# An antibody Fv against the NatC subunit Naa38

The target was N-alpha-acetyltransferase 38, the NatC auxiliary subunit from Schizosaccharomyces pombe.

Target sequence: MENGEILLTSWLNRSVHIEIFDERKFIGKFLCTDREGAAILSNTTEYNKGFSRALGLVVIPGKHIKSFSVRA

Starting Fv, numbered sequentially along each chain: VH: EVQLVQSGAEVKKPGASVKVSCKASGYTFTDYAMHWVRQAPGQGLEWIGYIVPEYGLTTYRRKFQGRVTMTADTSTSTVYMELSSLRSEDTAVYYCARSENEEPGTGGIAYWGQGTLVTVSS VL: DVQVTQSPSSLSASVGDRVTITCRSSQSIDPSNPFSSLSWYLHKPGKAPQLLIYEVSSRFSGVPDRFSGSGSGTDFTLTISSLQPEDFATYYCQQNYGHTYTFGQGTKVEIK

Every structure and binding outcome here came from computation, not measurement.

## CDR-H2 and the target's strands

The first design combined VH Y55F/T58Y with VL T100V and ranked better than the start, becoming the incumbent, the best design so far and the basis for the next. VH F55 kept the tyrosine's contacts with target H17, I27 and R71 and its backbone hydrogen bond to K25, and added S69. VH Y58 traded a hydrogen bond to the target G50 backbone for packing against the K49–G50 loop. VL residue 100 made no lasting contact in either form. This design alone could not apportion the credit.

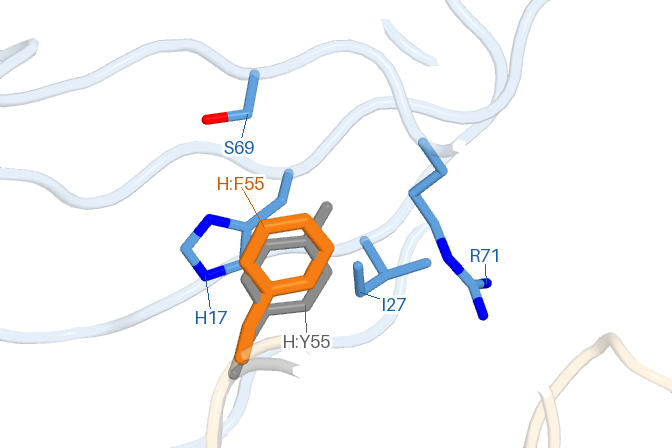
VH Y55F, with the old side chain gray, the new one orange, and target H17, I27, S69 and R71 blue. Here and below, any dashes link polar atoms that lie close in one sampled model; some don't hold up in repeat predictions, and the text doesn't count them.

VH E54D was slightly favored by the calculation and was carried forward. The shorter acid gave up a salt bridge and only grazed target R71, while VH T59 gained a hydrogen bond to the target S52 backbone. That salt bridge was apparently dispensable.

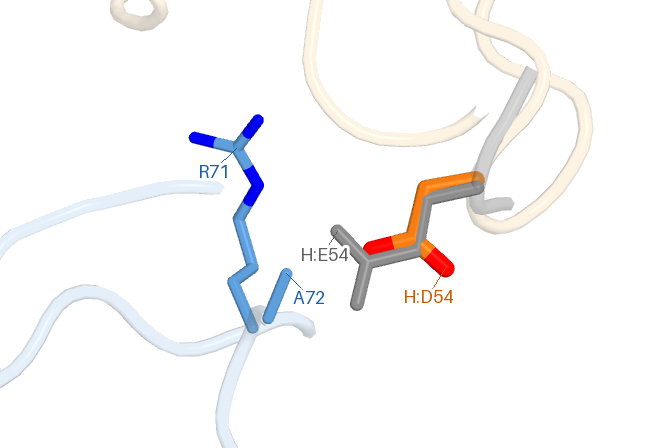
VH E54D beside target R71 and A72.

With VH Y58N, predicted binding was far weaker. Asparagine only brushed target Y47, G50 and F51, where tyrosine had rested against K49 and G50, and VH F55, T59 and Q65 each lost a hydrogen bond. A small amide probably could not replace the ring's broad surface.

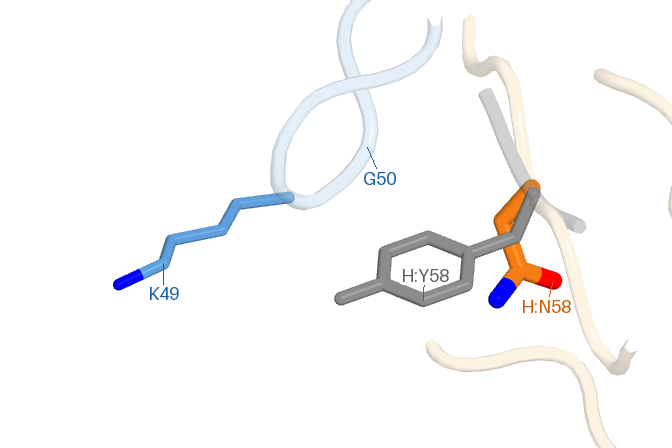
VH Y58N with target K49 and G50.

VH T59I ranked far worse than the incumbent. Threonine had hydrogen-bonded to both the side chain and the backbone of target S52. Isoleucine lacks the necessary hydroxyl, but the model gave no reliable arrangement for this complex, so that explanation remained tentative.

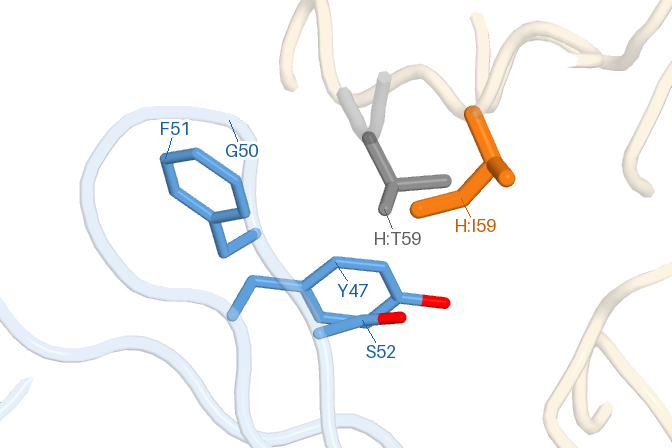
VH T59I near target Y47, G50, F51 and S52.

The reversion VH Y58T was predicted to destabilize the complex greatly. Packing against target K49 and G50 gave way to glancing contacts, and VH T59 again lost its bond to the target S52 backbone. This suggested that the tyrosine had contributed to the first design's gain.

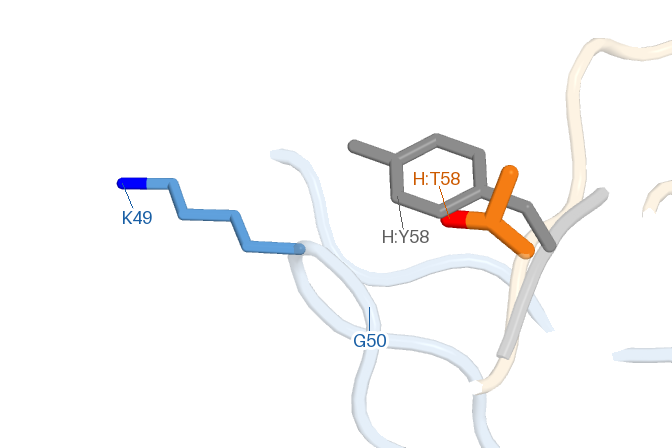
VH Y58T beside target K49 and G50.

VH F55L was strongly disfavored by the calculation. Leucine kept the contact with target H17 and the backbone bond to K25, but lay against R71 instead of S69. A flat aromatic ring seemed to fit this surface better than a smaller, branched side chain.

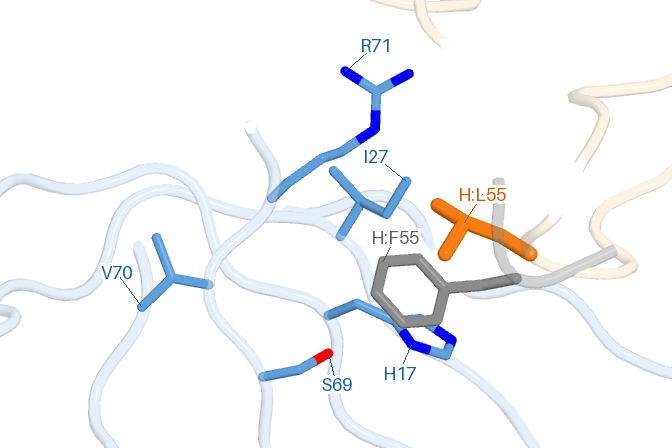
VH F55L among target H17, I27, S69, V70 and R71.

## CDR-H3 and the surface around target I27

Predicted binding improved slightly with VH E103D, and this design became the incumbent. Glutamate had skimmed target S15, I27 and R71, whereas aspartate made no persistent contact, and VH T59 lost its bond to the target S52 backbone. The contacts did not explain the gain.

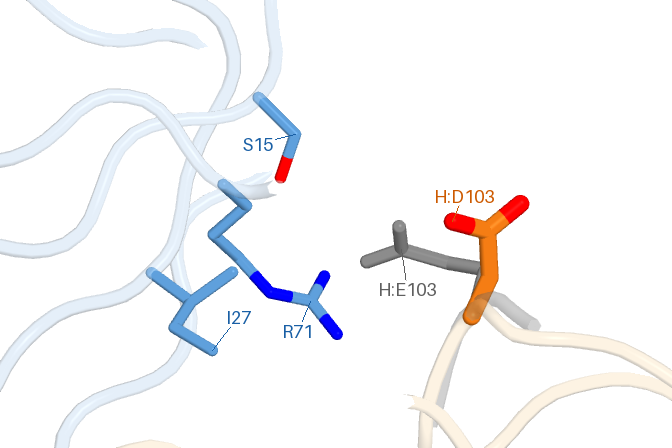
VH E103D with target S15, I27 and R71.

VH L57E, in CDR-H2, reduced predicted binding. Glutamate kept the leucine's contacts with target H17, K25, I27 and Y47 and added a hydrogen bond to H17, but VH F55 lost its hold on target K25 and S69. Partly burying a charge beside I27 and Y47 may have cost more than the new bond returned.

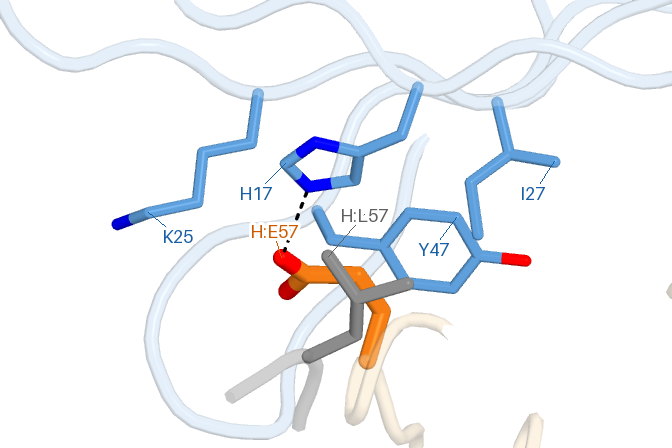
VH L57E among target H17, K25, I27 and Y47.

## CDR-L3 and CDR-H2

A design joining VH Y58T with VL G98N/H99T ranked worse. VL N98 made a hydrogen bond to the backbone of target A54, which glycine had scarcely reached. VL T99 still touched target T45 but bonded to S52, whereas histidine had bonded to T45. Meanwhile VH T58 lost the packing against target K49 and G50, a loss that plausibly outweighed the new VL contacts.

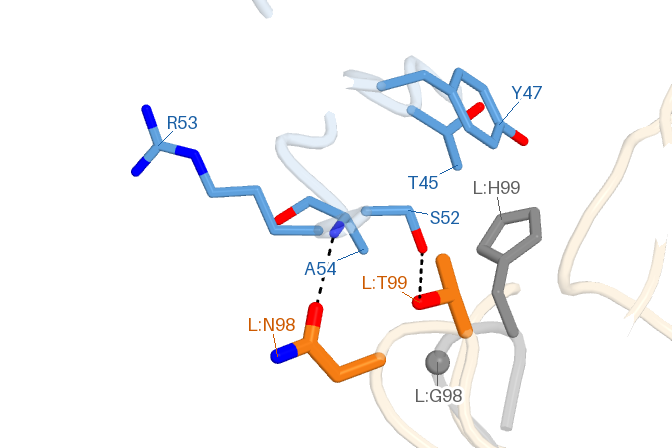
VL G98N/H99T with target T45, Y47, S52, R53 and A54.

VH Y58T alone, now on the incumbent carrying VH D103, made predicted binding far weaker. Threonine recovered its original hydrogen bond to the target G50 backbone, but this evidently did not replace the ring's packing. The milder loss in the preceding design suggested that the VL pair had partly compensated, though neither substitution was isolated.

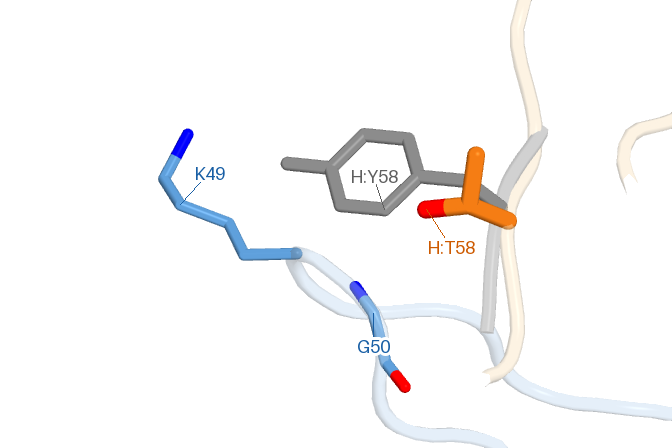
VH Y58T shown with target K49 and G50.

Restoring tyrosine with VH F55Y was disfavored by the calculation. Both rings lay against target H17 and S69, and both residues kept the backbone bond to K25, so the contacts offered no explanation. One possibility was that the hydroxyl shed water without finding a partner.

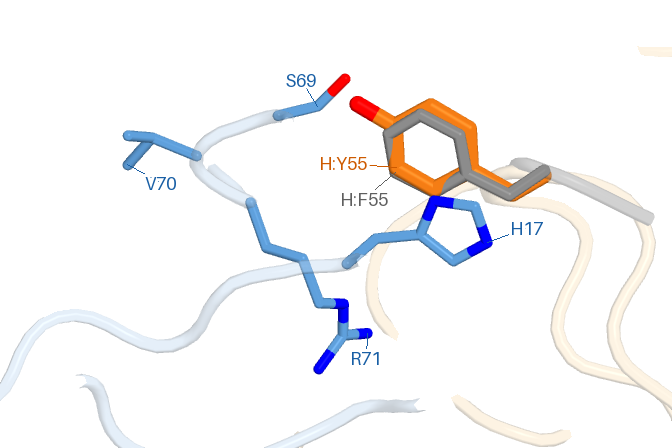
VH F55Y near target H17, S69, V70 and R71.

VL H99N left predicted binding essentially unchanged, and the incumbent stayed. Asparagine exchanged the histidine's packing and hydrogen bond at target T45 for a hydrogen bond to S52, apparently an even trade between polar contacts.

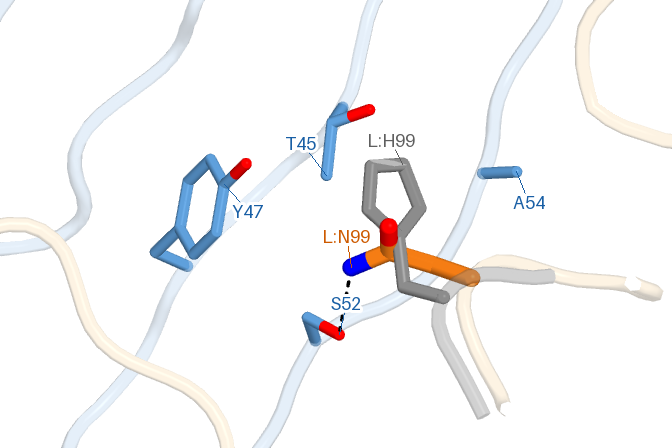
VL H99N with target T45, Y47, S52 and A54.

VH G56Q/E102V together with VL H99L was predicted to destabilize the complex. VL L99 spread across target T45, S52, R53 and A54 but could not keep the hydrogen bond to T45. VH Q56 lost the glycine's faint contact with target K25, and VH residue 102 stayed at the fringe of target R71 and A72. The backbone bonds from VH F55 to target K25 and from VH Y60 to target G50 also disappeared. Replacing glycine may have strained CDR-H2, but no single substitution could be blamed.

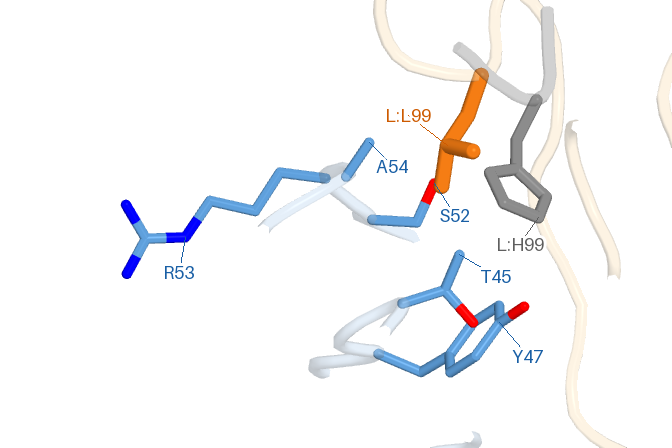
VL H99L among target T45, Y47, S52, R53 and A54.

The isomeric substitution VH L57I ranked worse. Isoleucine still met target K25, I27 and Y47 but no longer reached H17, and VH F55 shifted from target S69 toward I18 and E19. Since glutamate had also been disfavored here, the position seemed to need leucine's shape as well as its nonpolar character.

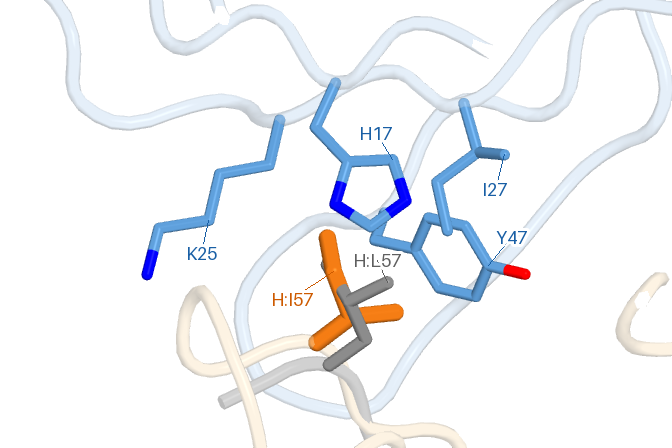
VH L57I beside target H17, K25, I27 and Y47.

## The whole interface

The best design overall carried VH E54D/Y55F/T58Y/E103D and VL T100V. It ranked far better than the start, and its interface was predicted with moderate confidence.

Final Fv: VH: EVQLVQSGAEVKKPGASVKVSCKASGYTFTDYAMHWVRQAPGQGLEWIGYIVPDFGLYTYRRKFQGRVTMTADTSTSTVYMELSSLRSEDTAVYYCARSENEDPGTGGIAYWGQGTLVTVSS VL: DVQVTQSPSSLSASVGDRVTITCRSSQSIDPSNPFSSLSWYLHKPGKAPQLLIYEVSSRFSGVPDRFSGSGSGTDFTLTISSLQPEDFATYYCQQNYGHVYTFGQGTKVEIK

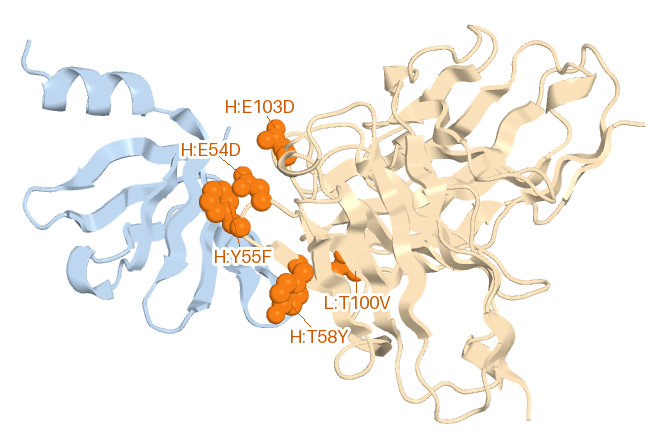
The final complex, with the target pale blue, the binder pale orange and side chains that differ from the start as orange spheres.

The predictions favored an interface centered on CDR-H2: phenylalanine at VH 55 against target H17 and S69, leucine at VH 57 across target H17, K25, I27 and Y47, tyrosine at VH 58 on the target K49–G50 loop, and threonine at VH 59 bonding to target S52. VH Y50 engaged target Y47, VH Y60 and Q65 bonded to the target G50 backbone, and VL F35 met target N43 and A54, although none of these binder residues was varied. VL 99 accepted either histidine or asparagine as a hydrogen-bonding partner, and aspartate was slightly preferred to glutamate at the peripheral VH 54 and 103.

The calculations argued against small polar residues at VH 58, leucine or tyrosine at VH 55, an acid or a β-branched side chain at VH 57, and isoleucine in place of the hydroxyl-bearing residue at VH 59. On this surface, added hydrogen bonds were not predicted to make up for the loss of well-fitted packing.